# Polar anchors around an exposed phenylalanine: a nanobody against a bacterial gamma-glutamylcyclotransferase family protein

The site poses a mixed chemical problem. Greasy side chains lie exposed beside both positive and negative charges, so a binder must cover the former without leaving the latter unpaired. The target was a bacterial gamma-glutamylcyclotransferase family protein, and the binder was a nanobody. All structures and binding outcomes here were calculated; none was measured.

Target sequence: MPKVFVYGTLRKGESRSFLLTDCKFLGYAKAKGFLLYNVSSFPGMVPGEGEVIGEVYEIPESLLEKLDKVEDVPNLFRRELIEVVLEDGIGILAYVYLYNKKVDNKLLIPSGDWKDVSKF

Starting nanobody: QVQLQESGGGLVQPGGSLRLSCAASGSISSFDAVGWYRQPPGKQREWVATIYSDGTLLYADSVKGRFAISRDNAKNTVYLQMNDLKPEDTAVYYCNAIKGKTDSWGQGTQVTVSS

Predicted starting complex, target first:
């Protein structure tokens, strides 16, 4: 089953976490080599010298197709396979939704953690 | 900009029923999903139920078997039928609709379950 790394509105307790209802939570994780930006009511993750905090879920392939739609793939986001590191230090491959538009450097989330700016 | 308006909240005794309505200013068939959240007193907002555009229904474990979500596309309205209400169901209930990365929220309607 596909694995997905989520870092924004899909995370536990966030506004879109219902999309992952009944999916197996595999753990908290970090994605090295990426930066996190406050885009609007949601974050955007892009390549860069940083680290992004997130969560990994095991999901059915049919749900991956629904996530592509709600993430406006391929226009606003693109889905890529990346390595993330679980809390126990194990690296795993997971899909992620990377942001496809320009970011405003003033809106960098220095911690790489959406929970630090989310108001949900 | 789609506006959502909830109605149907009120005071009810334990074991009672209420039906909440969420009326949209535009076509509800254009949303990817429409759902209900609630915020109990002094607690964080929590998800309750969602209906997807394809008709798939999802429920939080705490309401399965007691609540039913449905929609009427002709009236641009989503309903939450709440049965066997308990004091822990007391909350402000919010309607939410998503289309891509855009969220729309209603103002909320108060549901109070008290003897």
């Amino acid at each position: 089953m596909p694995k997905v790394f989520v870092y924004g509105t899909l995370r536990k307790g966030e506004s879109r976490s219902f999309l992952l209802t009944d999916c197996k939570f595999l753990g908290y994780a970090k994605a090295k080599g990426f930066l996190l930006y406050n885009v609007s009511s949601f974050p955007g993750m892009v390549p860069g010298e940083g680290e992004v905090i997130g969560e990994v879920y095991e999901i059915p392939e049919s749900l991956l197709e629904k996530l592509d739609k709600v993430e406006d793939v391929p226009n606003l986001f693109r889905r890529e396979l990346i390595e993330v590191v679980l809390e126990d230090g194990i690296g795993i491959l997971a899909y992620v939704y990377l942001y496809n538009k320009k970011v405003d450097n003033k809106l960098l989330i220095p911690s790489g953690d959406w929970k630090d700016v989310s108001k949900f | 900009q789609v506006q959502l308006q909830e109605s149907g909240g009120g005071l009810v005794q334990p074991g009672g029923s209420l039906r909440l309505s969420c009326a949209a200013s535009g076509s509800i068939s254009s949303f990817d999903a429409v759902g209900w959240y609630r915020q109990p007193p002094g607690k964080q907002r929590e998800w309750v139920a969602t209906i997807y555009s394809d008709g798939t229904l999802l429920y939080a474990d705490s309401v399965k078997g007691r609540f039913a979500i449905s929609r009427d596309n002709a009236k641009n309205t989503v309903y939450l039928q709440m049965n066997d209400l308990k004091p822990e169901d007391t909350a402000v209930y919010y309607c939410n609709a998503i289309k891509g990365k855009t969220d729309s929220w209603g103002q909320g309607t108060q549901v109070t379950v008290s003897s």

Residues are numbered sequentially along each chain. On the target, F18, F42, L76, F77 and F120 supplied the greasy surface, with R16, K66, K69, D22 and E71 as nearby charges. In the starting model, binder K101 paired with target E71, binder D103 with R16, binder D32 with K69, and binder D54 with K66. Each design below was compared with the parent, the best design so far.

## D54L and L58I

Both positions lie in CDR2. Binder D54 formed a salt bridge with target K66, while L58 made only marginal contact with F18. With both swaps in the sequence, affinity was predicted to be higher, and this design became the parent. L54 had no lasting contact, but I58 rested against F18, and binder Y37 newly reached G13, E14 and S15. Better greasy contact at F18 may have outweighed the lost charge pair, though the swaps were not separated.

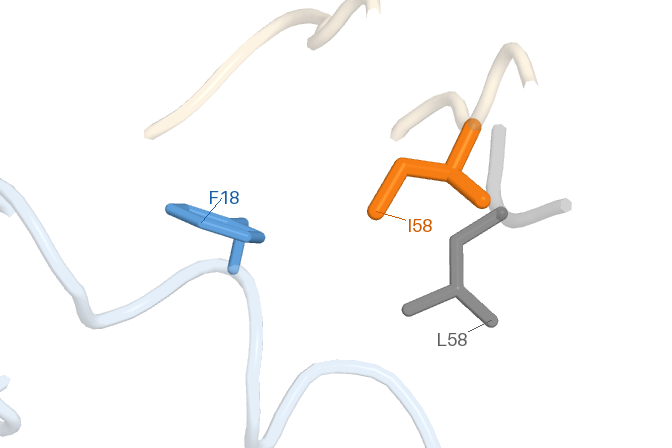
Close-up of L58I with target residue F18; the old side chain is gray, the new one orange and the target blue. Dashes in these pictures mark polar contacts in a single prediction; the text goes by what most predictions agree on, which may be fewer bonds.

## A33S and I98V

Binder A33, in CDR1, lightly touched target F18. I98, in CDR3, lay against R16 and F18. For this variant, target affinity relative to the parent was predicted to be far lower, so neither swap was kept. The model gave no reliable placement of the binder, so no new contacts can be read. The added polarity of serine may suit the greasy surroundings of F18 poorly, but the pair leaves the cause open.

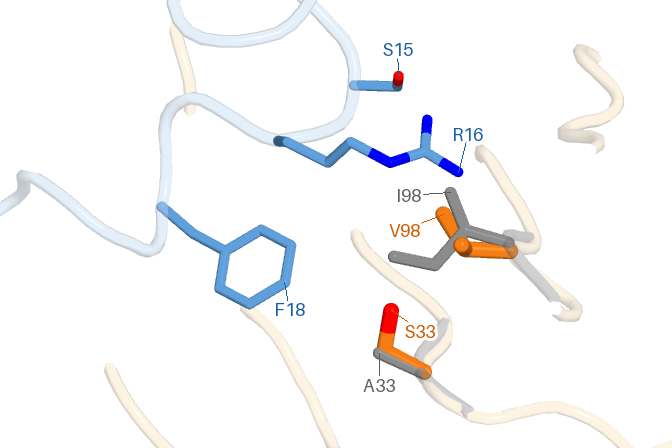
Close-up of I98V and A33S, with the variant laid onto the earlier design's pose, near target residues S15, R16 and F18.

## S29F, I58K, I98V and T102A

S29 in CDR1 had no lasting contact. I58 covered target F18, I98 touched R16 and F18, and T102 only grazed R16 and S41. The combined effect was predicted to be favorable for binding, and all four swaps entered the parent. K58 gained a hydrogen bond to T21 and a salt bridge with D22; V98 kept its contacts and added S15; the backbone of A102 bonded to R16. F29 still touched nothing. Lysine's positive charge plausibly suited D22, but no single swap can be credited.

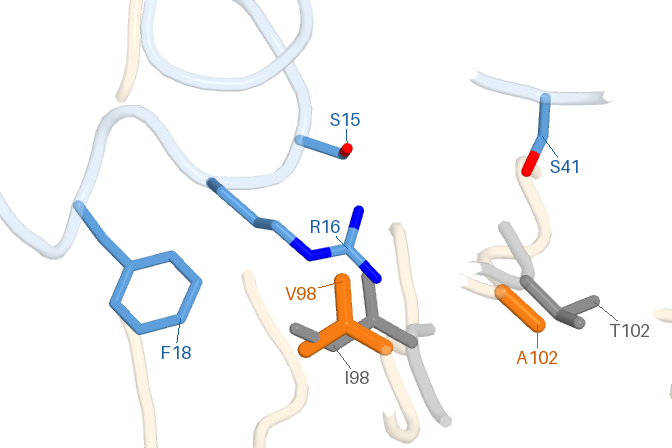
Close-up of I98V and T102A with target residues S15, R16, F18 and S41.

## A33F and D103N

Binder A33 rested on target F18. D103, in CDR3, hydrogen-bonded to S15 and formed a salt bridge with R16. The double variant was predicted to bind the target much more loosely, and the parent stood. No trustworthy pose emerged to show new contacts. Asparagine is neutral and cannot replace the charge pairing with R16, a possible cause alongside the much larger side chain at 33.

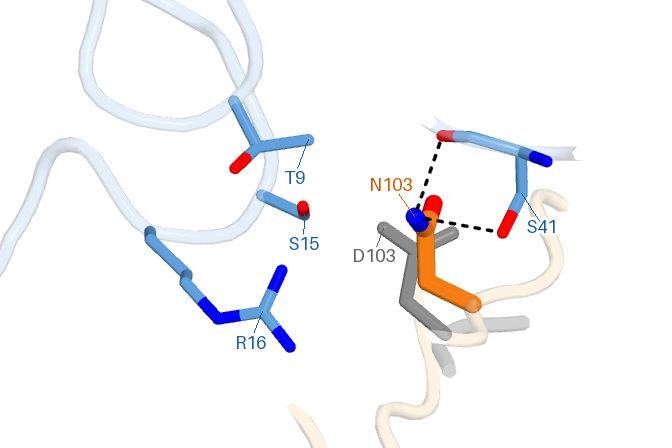
Close-up of D103N with target residues T9, S15, R16 and S41.

## A33G, T50I, G100L and D103E

A33 and T50 (CDR2) both touched target F18. The backbone of G100 (CDR3) bonded to R16, and D103 engaged S15 and R16. With these four swaps, the complex was predicted to be far less stable than the parent's, which was retained. Again the placement was too uncertain to interpret. D103E preserves the negative charge, so charge loss cannot explain this result; changes in side-chain size remain a possibility.

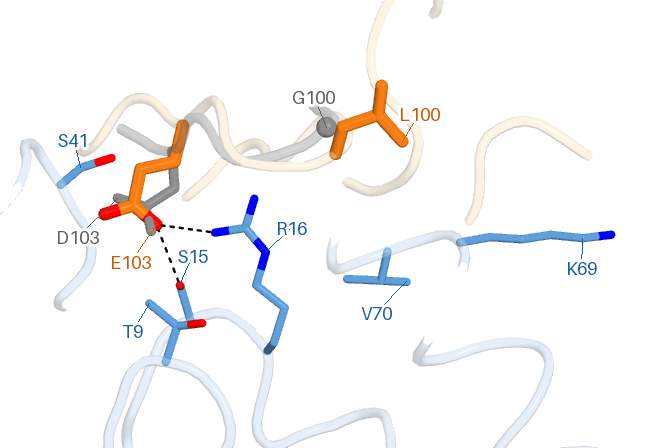
Close-up of D103E and G100L with target residues T9, S15, R16, S41, K69 and V70.

## Y52F and A102L

Binder Y52, in CDR2, lay against target F18, while A102 used its backbone to bond to R16. Once both swaps were made, affinity was predicted to be lower, and the parent was unchanged. F52 and L102 kept those contacts, but K101 lost a backbone bond to R16 and D103 no longer rested against S15. The bulk of leucine may have disturbed its CDR3 neighbors; the contacts do not settle it.

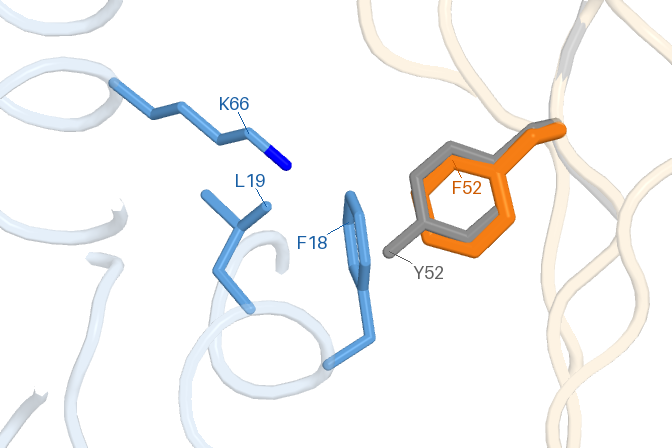
Close-up of Y52F with target residues F18, L19 and K66.

## K101T and D103F

Binder K101, in CDR3, covered target F42, L76 and F77, formed a salt bridge with E71 and bonded to R16 through its backbone. D103 engaged S15 and R16. Measured against the parent, this variant's predicted affinity was far lower, and neither swap was adopted. T101 kept only the backbone bond. F103 touched T9, S15 and S41, and V98 lost S15. Both replacements are uncharged, so the salt bridges to E71 and R16 disappeared together, a likely reason for the size of the drop.

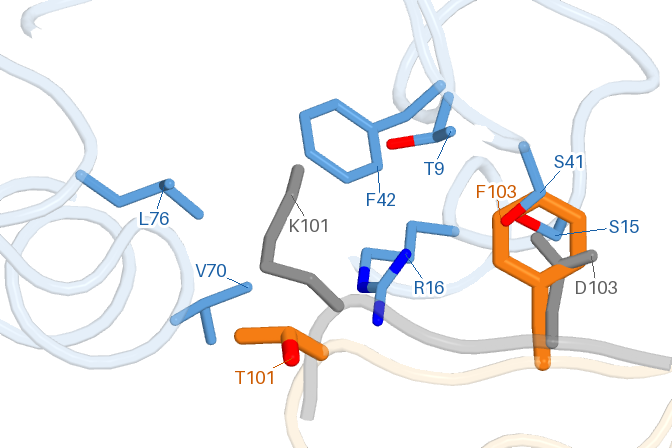
Close-up of K101T and D103F with target residues T9, S15, R16, S41, F42, V70 and L76.

## Y52L and L54D

Binder Y52 lay against target F18; L54 had no lasting contact. L54D restored the starting residue. The effect was predicted to be favorable for binding, and both swaps were carried forward. L52 still covered F18, and D54 remained without a lasting contact. Binder R45 gained a hydrogen bond to the backbone of S118, while K58 lost its salt bridge with D22. Leucine's nonpolar side chain suits a phenylalanine, but the contribution of D54 was not isolated.

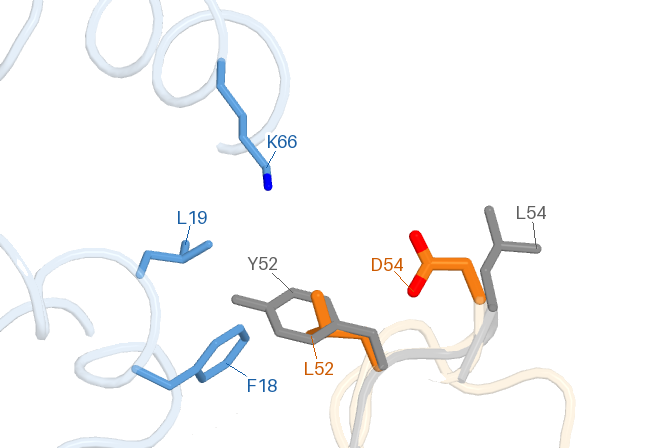
Close-up of Y52L and L54D with target residues F18, L19 and K66.

## L52Y, N96D, V98T and D103G

L52 covered target F18, N96 (CDR3) touched S15, V98 touched S15, R16 and F18, and D103 engaged S15 and R16. This variant was predicted to bind far more loosely than the parent, which stayed in place. Y52 held F18, D96 moved to F120, T98 kept only R16, and G103 hardly met R16. K58 regained its salt bridge with D22, evidently without compensating. Glycine has no side chain to pair with R16, which may account for part of the loss.

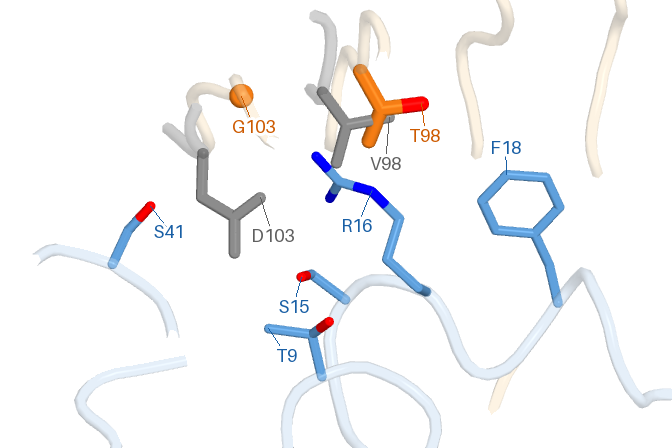
Close-up of V98T and D103G with target residues T9, S15, R16, F18 and S41.

## A33D and A102R

Binder A33 rested on target F18, and the backbone of A102 bonded to R16. Carrying both swaps, the complex was predicted to be far less stable, so the parent was kept. D33 formed a salt bridge with R16, but D103 lost its own; R102 made only slight contact with S40 and S41. K58 also lost its bond to the F18 backbone. The new acid may simply have competed with D103 for the same arginine.

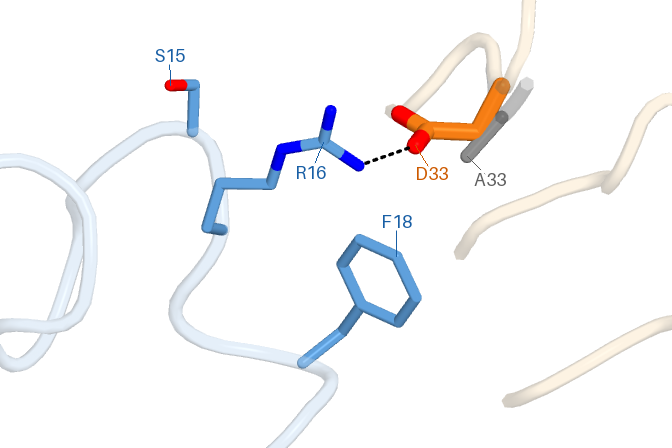
Close-up of A33D with target residues S15, R16 and F18.

## T50Y, L52V, K99L and D103N

T50 and L52 both touched target F18, K99 (CDR3) grazed R16, and D103 engaged S15 and R16. With all four swaps present, affinity was predicted to be far lower, and none was retained. Y50 kept F18 and bonded to the S15 backbone, but V52 lost F18. L99 still grazed R16, and N103 bonded to S41 instead of pairing with R16. Loss of the charge at 103 and of greasy contact at 52 both fit the result.

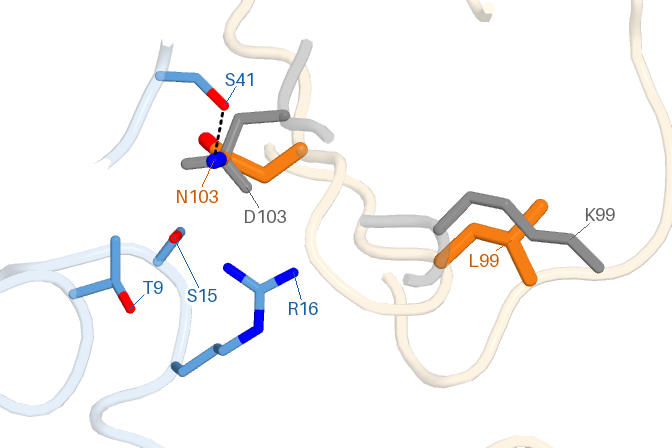
Close-up of D103N and K99L with target residues T9, S15, R16 and S41.

## T50I, L52H, K58Y and G100S

T50 and L52 touched target F18, K58 bonded to the F18 backbone, and the backbone of G100 bonded to R16. Against the parent, predicted target affinity was far lower, and the parent persisted. I50 and Y58 rested on F18 and S100 kept its backbone bond, but H52 barely reached F18. Binder R45 lost S118, and N96 lost S15. Histidine is more polar than leucine and may suit this greasy contact less well.

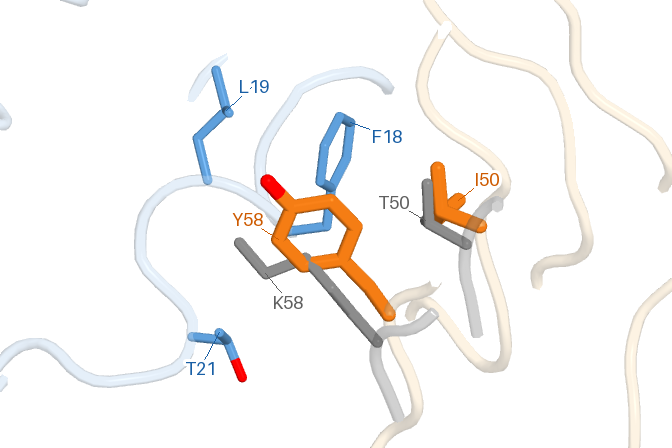
Close-up of K58Y and T50I with target residues F18, L19 and T21.

## T50A, K58R, V98W and D103H

T50 touched target F18, K58 bonded to its backbone, V98 met S15, R16 and F18, and D103 engaged S15 and R16. The combined effect was predicted to be strongly unfavorable for binding, and no swap was adopted. A50 and W98 kept their contacts, and R58 paired with D22. H103 bonded to S41 but lost R16. Histidine lacks aspartate's negative charge, so the missing pairing is a plausible contributor.

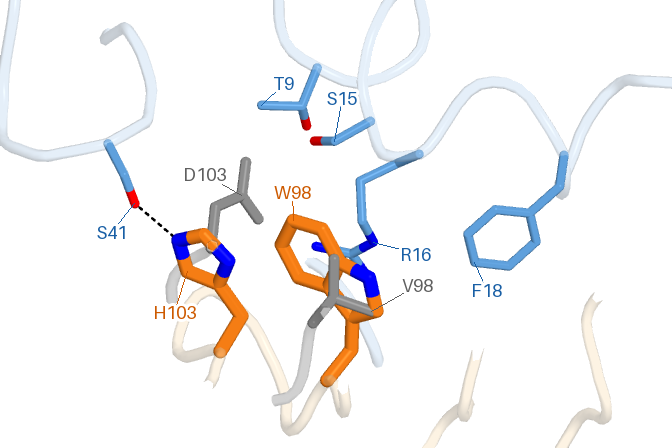
Close-up of V98W and D103H with target residues T9, S15, R16, F18 and S41.

## K101V and A102E

Binder K101 covered target F42, L76 and F77, paired with E71 and bonded to S41 through its backbone. The backbone of A102 bonded to R16. This variant was predicted to bind about as well as the parent, which was not replaced. V101 kept F42 and L76 but lost F77 and E71. E102 held its backbone bond and added hydrogen bonds to S40 and S41. These polar contacts may have offset the lost salt bridge.

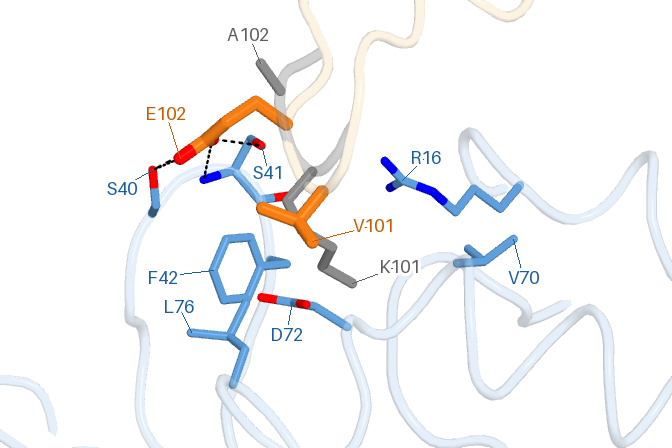
Close-up of K101V and A102E with target residues R16, S40, S41, F42, V70, D72 and L76.

## N96D and G100S

Binder N96 touched target S15, and the backbone of G100 bonded to R16. With both swaps, the modelled complex was predicted to be far less stable, leaving the parent in place. D96 only grazed S15, S100 kept its backbone bond, and V98 lost S15. These small changes do not explain so large a drop.

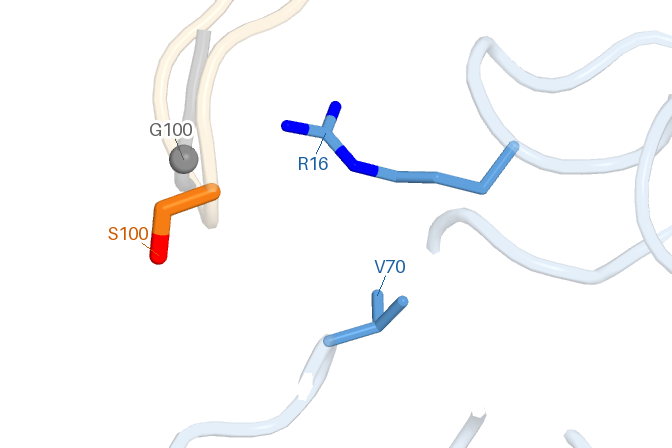
Close-up of G100S with target residues R16 and V70.

## F29L, A33D, K99L and A102R

F29 had no lasting contact, A33 rested on target F18, K99 grazed R16, and the backbone of A102 bonded to R16. Once these swaps were combined, affinity was predicted to be far lower, and the parent held. L29 and L99 made no lasting contact, D33 stayed on F18, and R102 bonded to S40. V98 lost both S15 and R16. Placing a charge at 33, beside a greasy residue, may have been costly.

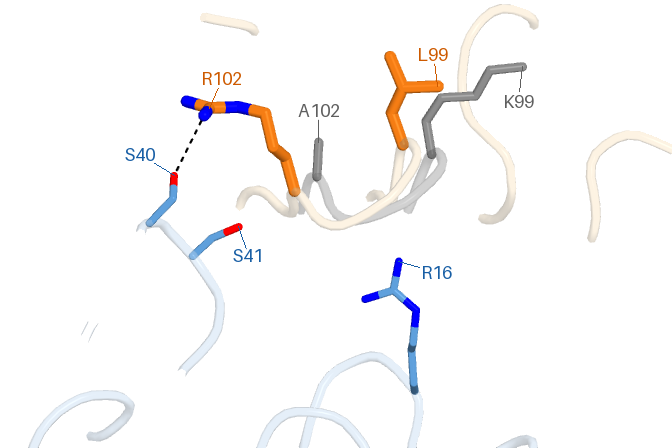
Close-up of A102R and K99L with target residues R16, S40 and S41.

## V98N and G100P

Binder V98 met target S15, R16 and F18, while the backbone of G100 bonded to R16. Relative to the parent, predicted affinity was lower, and neither swap was kept. N98 retained only R16, and P100 barely met it. K99 gained a backbone bond to R16, but K101 and A102 lost theirs to S41 and R16. Polar asparagine is probably a poorer partner for F18 than valine.

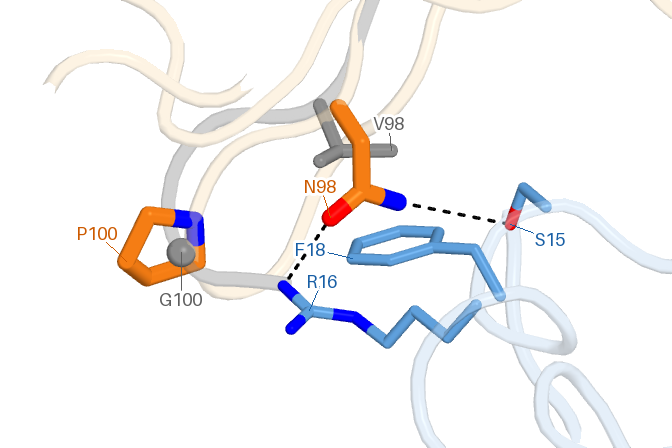
Close-up of V98N and G100P with target residues S15, R16 and F18.

## T50S and V98Y

T50 touched target F18, and V98 met S15, R16 and F18. The effect was predicted to be strongly unfavorable for binding, and the parent remained. S50 and Y98 kept all those contacts, but Y37 lost its bond to the E14 backbone, K58 its bond to the F18 backbone, and A102 its bond to R16. The larger tyrosine may have displaced its neighbors.

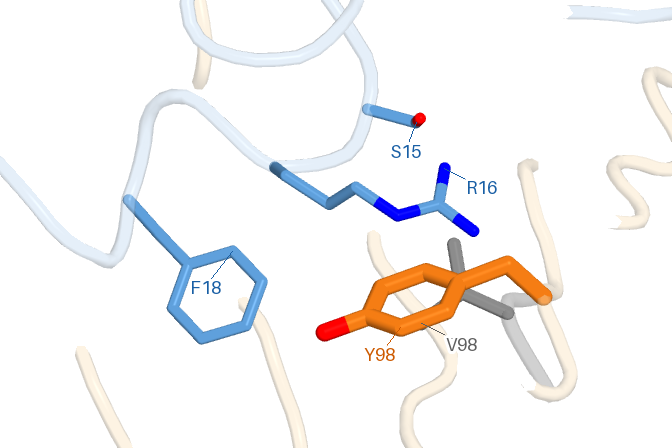
Close-up of V98Y with target residues S15, R16 and F18.

## The overall best design

The parent established by Y52L and L54D was the overall best, with predicted affinity far higher than the starting design's. It differs from the start by S29F, Y52L, L58K, I98V and T102A.

Final nanobody: QVQLQESGGGLVQPGGSLRLSCAASGSIFSFDAVGWYRQPPGKQREWVATILSDGTLKYADSVKGRFAISRDNAKNTVYLQMNDLKPEDTAVYYCNAVKGKADSWGQGTQVTVSS

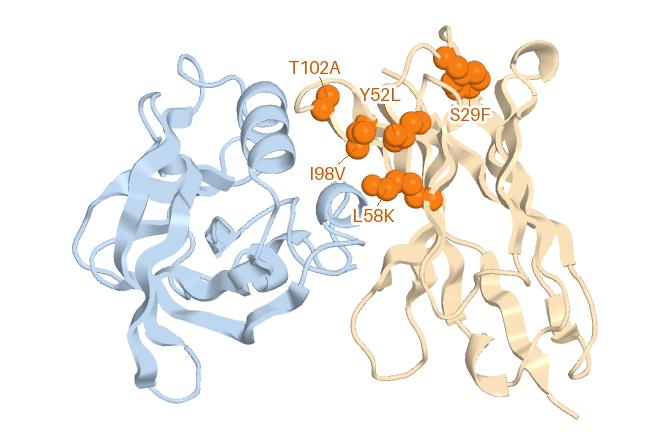
The whole final complex, with the target pale blue, the binder pale orange and the side chains that differ from the start shown as orange spheres.

## What this target wants from a binder

The predictions favor a compact, mostly nonpolar cover over target F18, framed by well-placed charges. Binder A33, T50, L52 and V98 provide that cover. Alanine at 33 and threonine at 50 outlasted every replacement tried, large or small, though always in combination. Leucine at 52 and valine at 98 fit best; polar or bulky aromatic residues at 98 appeared only in weaker designs.

Aspartate at 103 is the clearest charged anchor, engaging S15 and R16. Every design that replaced it, even with glutamate, was predicted to be far weaker, though other swaps were always present. Lysine at 101 pairs with E71 and covers F42, L76 and F77, but valine there was tolerated alongside A102E. Lysine at 58 offers polar contact with the F18 backbone or, in some models, D22.

Small residues suit the tip of CDR3: G100 was never improved upon, and at 102 alanine was favored over leucine or arginine, with glutamate a possible alternative. N96 is best left alone, since both designs with aspartate there fared far worse, for reasons the contacts leave unclear. The main things to avoid are an acid at 33, the loss of the acid at 103, and bulk at 98. F29 touches nothing in the model, so its value remains unproven.